# Tuning a helical minibinder against PilT

The surface covered by the starting binder is a patch of hydrophobic and aromatic side chains flanked by aspartates and lysines, spread over helices, loops and strands. It belongs to a bacterial protein annotated as twitching motility protein PilT, possibly just one domain of it. The binder was a three-helix miniprotein of 79 residues.

Target sequence: MISCAVHGKMTVLLNPFLPKSEISDIRTSPVRYFLMRHLDTCIVIAYLNGNKAIAEKLKSHLPDIAINSLVLGELLYGARASARSSENPERLKKFVNIVDIADYDEKSADAYSKIRLSLRQTGRPIGETDMLIASVAIADNAILVTDNTKQFENIENLMLENWLRE

Starting binder: RLAEYRRQLAAVQAELRRLRRNGEPISLALKARRADLEISIFGEILADYARREPTEQVLADRAEAESIREAYRYKRSLL

Co-folded model of the target and the binder:
Amino acid sequence: MISCAVHGKMTVLLNPFLPKSEISDIRTSPVRYFLMRHLDTCIVIAYLNGNKAIAEKLKSHLPDIAINSLVLGELLYGARASARSSENPERLKKFVNIVDIADYDEKSADAYSKIRLSLRQTGRPIGETDMLIASVAIADNAILVTDNTKQFENIENLMLENWLRE
Amino acid sequence: RLAEYRRQLAAVQAELRRLRRNGEPISLALKARRADLEISIFGEILADYARREPTEQVLADRAEAESIREAYRYKRSLL
């Protein structure tokens, strides 16, 4: 498995020749494919606007999809502020019903303090909101899905995917 | 019925979150139970759509719900 991860491109998840029971026990060998994904706001908006590639990726990872409460707040604000408010609230409600909500808690706060100190010490500050988003993802051992991977790339132990560029 | 499935799902989700945050292993049985509850929830949602007038919007929403249930079924089949 380690050698498969190094070669990455046609990894275990795309190999239909092996039964899943013979590859690994999920309890003892977590596979990146099955990790929780936290979607940021732009990814959710692309889904709600009917982007087919995003919809396929999201569905392939159900039920292991979440948004944090900051992203939820942005989406709720957008729905309330939209000129087409009659349609947007219903689509958002359906989306929220298929994803988890990841709250900011004590474990997130611990991660935030470490992220903030590390970025200050290396002279690579990022916005407060981005540090909070990263901290929730790290606390949840989740992959952060964002179109803005450059904002997050210097945060240690943060796993990233960009569904809009791949 | 739907409310009961959602209460059971919330309990499973809380346990999964606890295990994930503590770095503890997550059993196949627990993952399977989550998927089965999601499949059941979407079964109830689809039954409700079947009772509504088949407007274009209802048919589109039904097709989307079916697609989501099939995604959960596929994920379940991997467990």
């Amino acid at each position: 498995m380690i050698s498969c991860a190094v070669h990455g491109k046609m990894t275990v998840l795309l190999n239909p020749f092996l039964p899943k029971s013979e590859i690994s026990d999920i309890r003892t060998s977590p596979v990146r494919y099955f990790l929780m994904r936290h979607l940021d706001t732009c990814i959710v908006i692309a889904y709600l606007n009917g982007n087919k590639a995003i919809a396929e990726k999201l569905k392939s990872h159900l039920p292991d999809i979440a948004i944090n409460s900051l992203v939820l707040g942005e989406l709720l604000y957008g729905a309330r502020a939209s000129a087409r408010s009659s349609e947007n609230p219903e689509r958002l409600k359906k989306f929220v019903n298929i994803v988890d909500i990841a709250d900011y808690d004590e474990k997130s706060a611990d991660a935030y303090s470490k992220i903030r100190l590390s970025l200050r010490q290396t002279g690579r500050p990022i916005g407060e909101t981005d540090m909070l988003i990263a901290s929730v993802a790290i606390a949840d051992n989740a992959i952060l899905v964002t179109d803005n991977t450059k904002q997050f790339e210097n945060i240690e132990n943060l796993m990233l995917e960009n569904w809009l560029r791949e | 019925r739907l409310a009961e499935y959602r209460r059971q799902l919330a309990a499973v989700q809380a346990e999964l979150r606890r295990l994930r945050r503590n770095g503890e292993p997550i059993s196949l049985a627990l993952k399977a139970r989550r998927a089965d509850l999601e499949i059941s929830i979407f079964g109830e949602i689809l039954a409700d759509y079947a009772r509504r007038e088949p407007t274009e919007q209802v048919l589109a929403d039904r097709a989307e719900a079916e697609s989501i249930r099939e995604a959960y079924r596929y994920k379940r089949s991997l467990l």

All structures and outcomes here are a model's predictions, not laboratory measurements. A script chose the replacements and made each variant from the running best, which at first was the starting binder.

## Y74F

Binder Tyr74, on helix 3, only grazed target Tyr33. Binding-wise, the Y74F variant was predicted to be about unchanged. The pose shifted and the phenylalanine lay against target Leu18 and Glu22, while the binder's Arg17 replaced Gln13 and Arg34 as the polar partner of target Asp100. Gains and losses apparently cancelled, and tyrosine stayed.

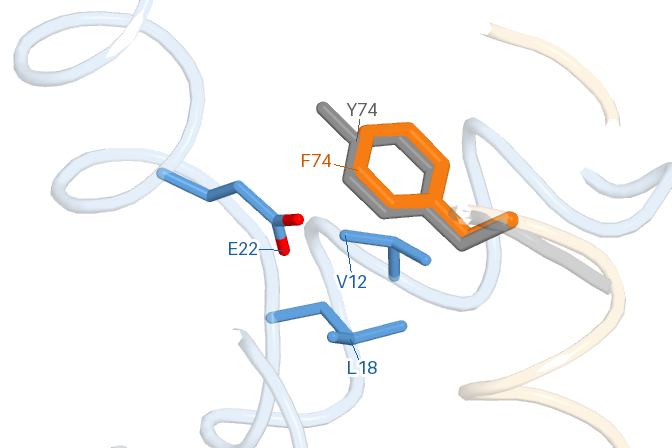
Y74F near target Val12, Leu18 and Glu22, with the old binder laid onto the new pose, the old side chain gray, the new one orange and target residues blue. These views use one predicted model apiece and draw its polar contacts as dashes; only those that persist from model to model count as bonds in the text.

## A71D and K75E

On helix 3, binder Ala71 rested on target Lys59. Binder Lys75 lay against target Tyr33 and Phe34, hydrogen-bonded to the His61 backbone and formed a salt bridge with Asp64. In silico, A71D with K75E lowered affinity sharply, and the pair was dropped. The model could not place the binder reliably. A glutamate facing Asp64 may have been repelled, or an aspartate may have fitted poorly in alanine's space; the two cannot be separated.

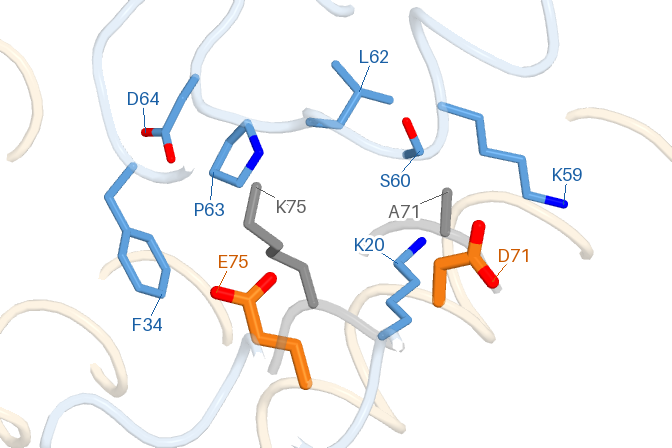
K75E and A71D with target Lys20, Phe34, Lys59, Ser60, Leu62, Pro63 and Asp64.

## E38Q

Binder Glu38, on helix 2, made glancing contact with target Pro63. The affinity prediction for E38Q was an improvement, and it became the running best. Glutamine settled onto the proline, and the binder's Arg17 gained a salt bridge to target Asp100, though some hydrogen bonds elsewhere were lost. A neutral amide probably sits more comfortably than a carboxylate against a proline ring with target Asp64 next door.

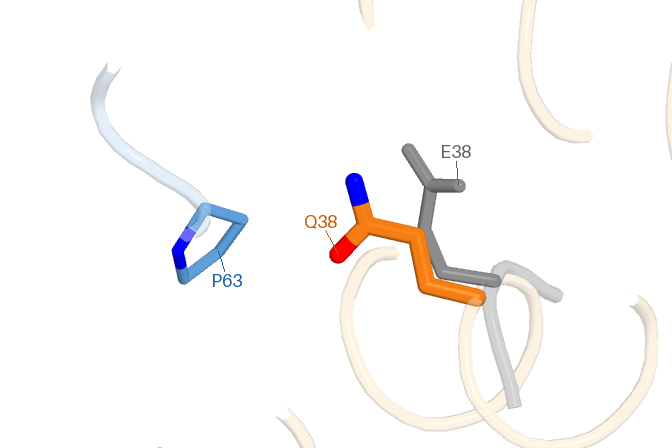
E38Q beside target Pro63.

## F42W and E64K

Binder Phe42, on helix 2, packed against target Ile98, and binder Glu64, on helix 3, paired with target Lys59. Predicted affinity for the F42W and E64K variant went down steeply, and it was discarded. No dependable docking emerged. Tryptophan may have crowded Ile98, and the new lysine could have turned attraction to Lys59 into repulsion, but neither was tested alone.

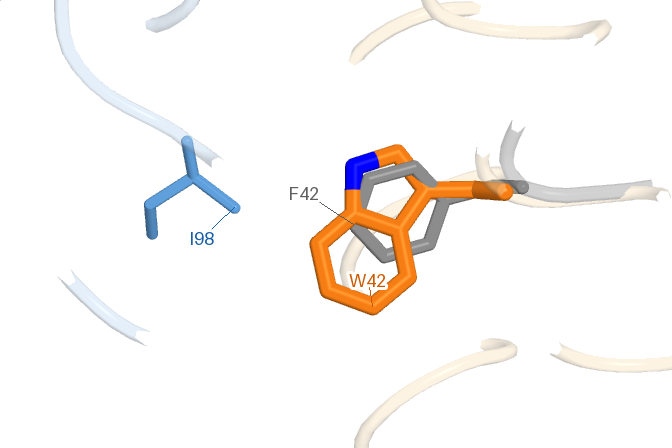
F42W beside target Ile98, with the variant laid onto the earlier design's pose.

## Q38L

Binder Gln38 lay on target Pro63. Taken alone, the Q38L variant was expected to bind about as tightly as the running best, so glutamine was retained. Leucine covered the same proline. Since both neutral residues fared alike, the earlier gain probably came from losing the charge rather than from anything particular to an amide.

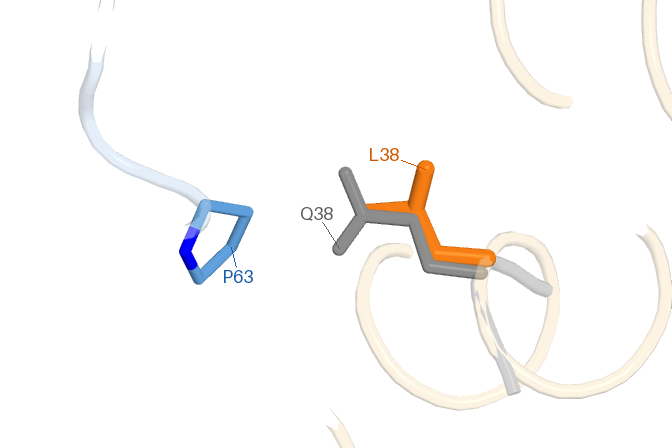
Q38L against target Pro63.

## E64M

Binder Glu64 still held its salt bridge to target Lys59. The computed outcome of E64M was a strongly destabilized complex, and glutamate stayed. Methionine merely brushed target Tyr47, and further along helix 3 the binder's Ala71 and Lys75 lost their packing on target Lys59 and Tyr33, respectively. The carboxylate seems to help seat this helix, which would also fit the decline of the variant containing E64K.

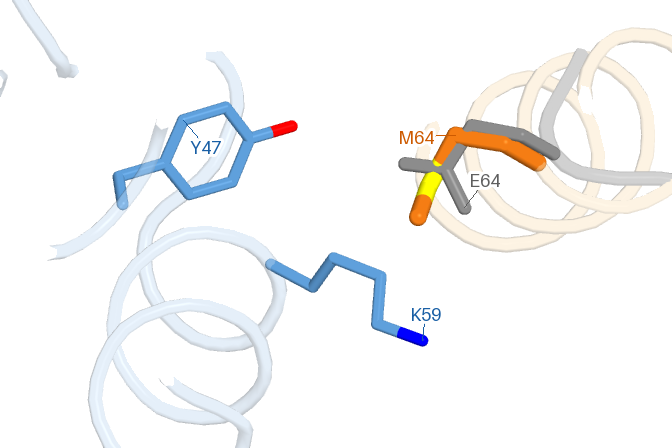
E64M with target Tyr47 and Lys59.

## Y72F

Binder Tyr72, on helix 3, covered target Leu62 and Pro63. Binding-wise, the Y72F variant was predicted to be improved, and it became the running best, carrying E38Q along. Phenylalanine kept that packing and also reached target Ile98, while the binder's Arg17 and Arg21 gained salt bridges to target Asp103. The hydroxyl was probably a liability in such a nonpolar patch, where it would shed water with little in return.

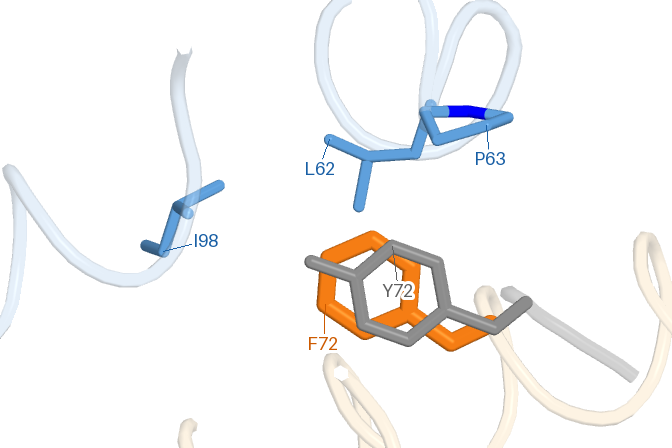
Y72F among target Leu62, Pro63 and Ile98.

## Q13Y and I68Q

Binder Gln13, on helix 1, leaned on target Asp100, and binder Ile68, on helix 3, on target Lys59 and Ile98. In silico, Q13Y with I68Q lowered affinity greatly, and neither was kept. Tyrosine still met Asp100, but the new glutamine retained only Ile98, and helix 1 arginines lost salt bridges to target Asp100 and Asp103. An amide may suit the hydrophobic patch poorly, although the bulky tyrosine could equally have disturbed helix 1.

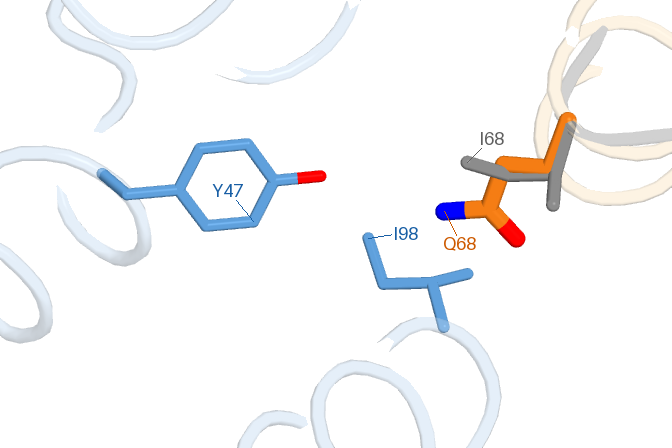
I68Q with target Tyr47 and Ile98, the old binder laid onto the new pose.

## L9M

Binder Leu9, on helix 1, scarcely reached target Asn97. The affinity prediction for L9M was a large decline from the running best, so leucine remained. Methionine made no lasting contact with the target, and the binder's Arg17 and Arg21 let go of target Asp103. The local contacts do not explain so big an effect; perhaps leucine helps position helix 1 within the bundle.

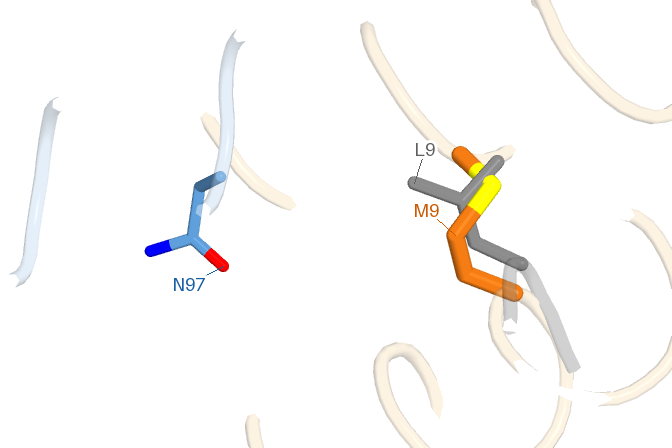
L9M near target Asn97.

## I45N and Y74R

Binder Ile45, on helix 2, packed against target Asn97, while binder Tyr74 had no persistent target partner. Predicted affinity for the I45N and Y74R variant went down, and it was set aside. Asparagine lay against target Lys94 instead, and the arginine found no partner either. The binder's Asp48 came close to target Glu90, and its Arg17 and Arg20 lost salt bridges. Weaker packing and that meeting of like charges may have contributed, but neither replacement was isolated.

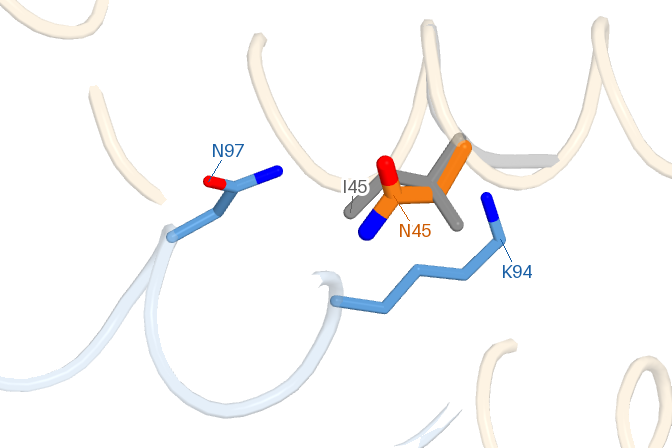
I45N with target Lys94 and Asn97, the old binder laid onto the new pose.

## I45Q and F72W

Binder Ile45 rested on target Asn97, and binder Phe72 on target Leu62, Pro63 and Ile98. Taken together, I45Q and F72W were expected to bind far less tightly than the running best, and were dropped. The model found no convincing arrangement of the complex. The indole may have been too large, or position 45 may need a nonpolar residue, as the asparagine variant also hinted.

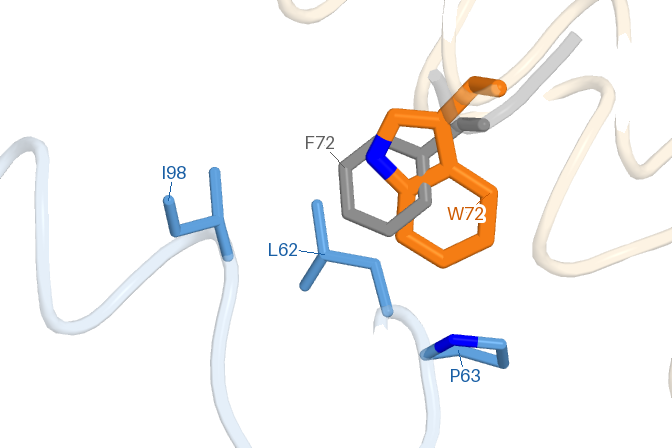
F72W with target Leu62, Pro63 and Ile98.

## R34M and R52K

Binder Arg34, on helix 2, lay on target Pro63 and paired with Asp64; binder Arg52, in a loop, paired with target Glu90. The computed outcome of R34M with R52K was a destabilized complex, and the running best stood. Methionine kept only the proline contact, and lysine held no steady partner. The pose shifted, bringing the binder's Pro25 and Ile26 onto the target loop spanning Val31 to Tyr33 while its Arg17 lost several contacts. That exchange was apparently unfavorable, though the cost cannot be assigned to either replacement.

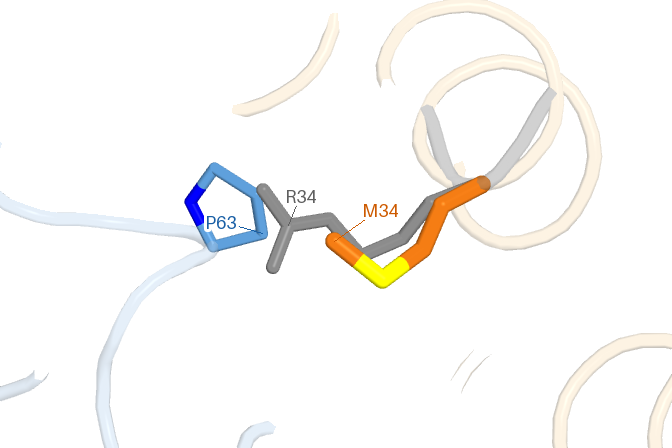
R34M beside target Pro63, with the old binder laid onto the new pose.

## R6K and R34Q

Binder Arg6, on helix 1, hydrogen-bonded to target Asn97, and binder Arg34 still engaged target Pro63 and Asp64. Binding-wise, the R6K and R34Q variant was predicted to be improved, and it became the running best. Lysine preserved the hydrogen bond, and glutamine kept the proline packing without the salt bridge. In a shifted pose, the binder's Arg17 traded target Asp100 and the Asp103 side chain for Asp105, Asp140 and the Asp103 backbone. The new seating may explain the gain, for which neither replacement can take sole credit. The Arg34 salt bridge was evidently dispensable here.

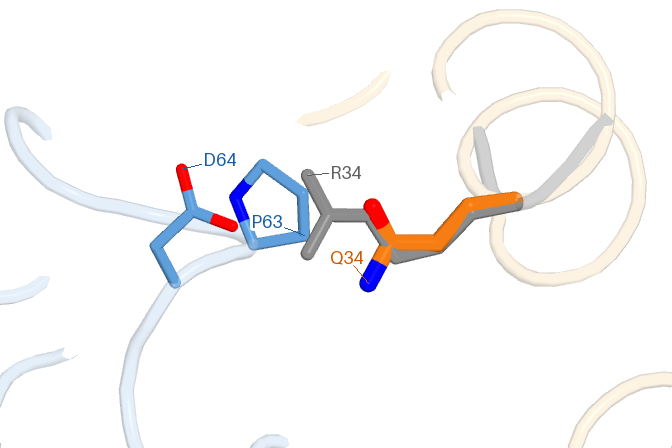
R34Q with target Pro63 and Asp64, the old binder laid onto the new pose.

## R18Y and E24A

Binder Arg18, on helix 1, had no regular target contact, and binder Glu24, in the following loop, skimmed target Tyr33. In silico, R18Y with E24A did not appreciably alter affinity, and neither was adopted. Tyrosine reached target Val6, while alanine remained just within reach of Tyr33. Both positions seem peripheral.

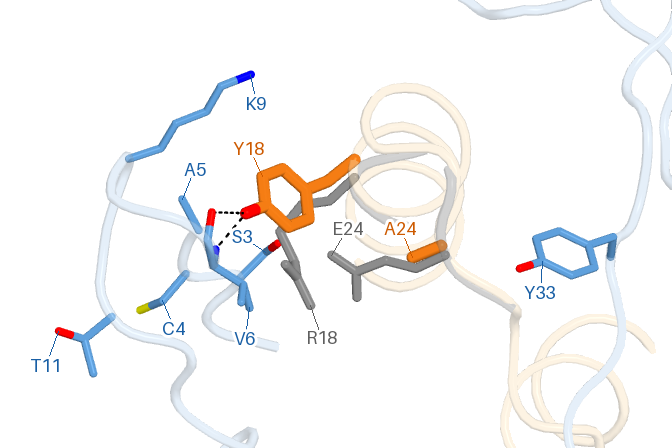
R18Y and E24A with target Ser3, Cys4, Ala5, Val6, Lys9, Thr11 and Tyr33.

## L30Y

Binder Leu30, on helix 2, packed against target Ile26. The affinity prediction for L30Y showed no real departure from the running best, and leucine stayed. Tyrosine kept Ile26 and extended to target Leu18. There appeared to be room for a ring, but little reward for filling it.

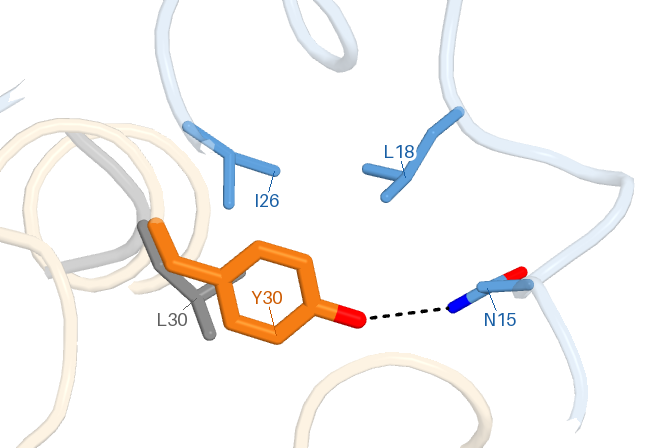
L30Y with target Asn15, Leu18 and Ile26.

## Q13L and R21K

Binder Gln13 lay on target Asp100. Binder Arg21, also on helix 1, bridged target Asp105 and Asp140, packed on Lys107 and made a backbone hydrogen bond with Asn141. Predicted affinity for the Q13L and R21K variant went down, and it was not kept. Leucine stayed on Asp100; lysine held Asp105 and Lys107 but lost Asp140 and Asn141. The binder's Arg17 also swung from Asp105 back to Asp100. Arginine's broad guanidinium probably spans these acids better than lysine's single amine, though Q13L may share responsibility.

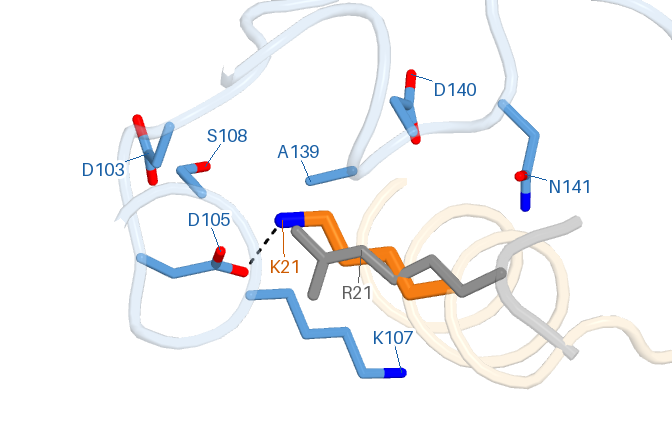
R21K with target Asp103, Asp105, Lys107, Ser108, Ala139, Asp140 and Asn141.

## The final design

The best design overall carried R6K, R34Q, E38Q and Y72F. Its interface was modelled with confidence, and its predicted binding was far better than that of the start.

Final binder: RLAEYKRQLAAVQAELRRLRRNGEPISLALKARQADLQISIFGEILADYARREPTEQVLADRAEAESIREAFRYKRSLL

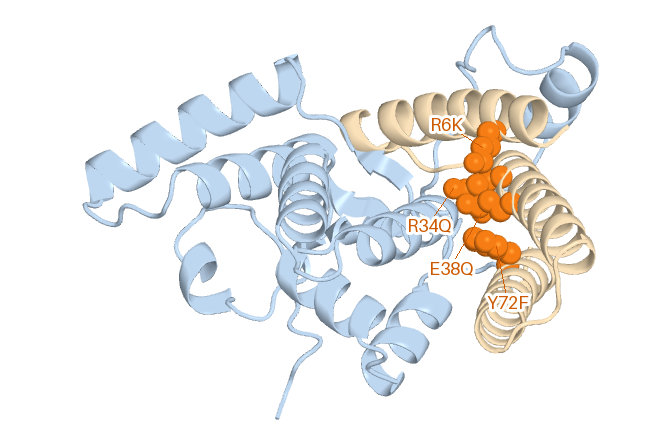
The whole final complex, with the target pale blue, the binder pale orange and side chains that differ from the start as orange spheres.

## What this target wants

The predictions favor nonpolar side chains over target Leu62, Pro63, Asn97 and Ile98, supplied by binder Phe42, Ile45, Ile68 and Phe72. Phenylalanine beat tyrosine at position 72, and nearby position 38 preferred glutamine or leucine to glutamate. Binder Pro25, Ile26 and Leu28 extended the final interface along the target loop from Pro30 to Phe34.

Around that patch, they favor complementary charge: binder Arg17 and Arg21 toward target Asp105 and Asp140, Arg20 and Lys31 toward target Asp64, and Asp61 toward target Lys94. Glutamate is favored at binder position 64, first paired with target Lys59 and finally hydrogen-bonded to Tyr47.

The clearest things to avoid are methionine in place of binder Glu64 or Leu9, each of which was predicted to weaken binding greatly on its own. On less certain evidence from paired replacements, the predictions also disfavor tryptophan at 42 or 72, polar residues at 45 or 68, acids at 71 or 75, and lysine at 21 or 64.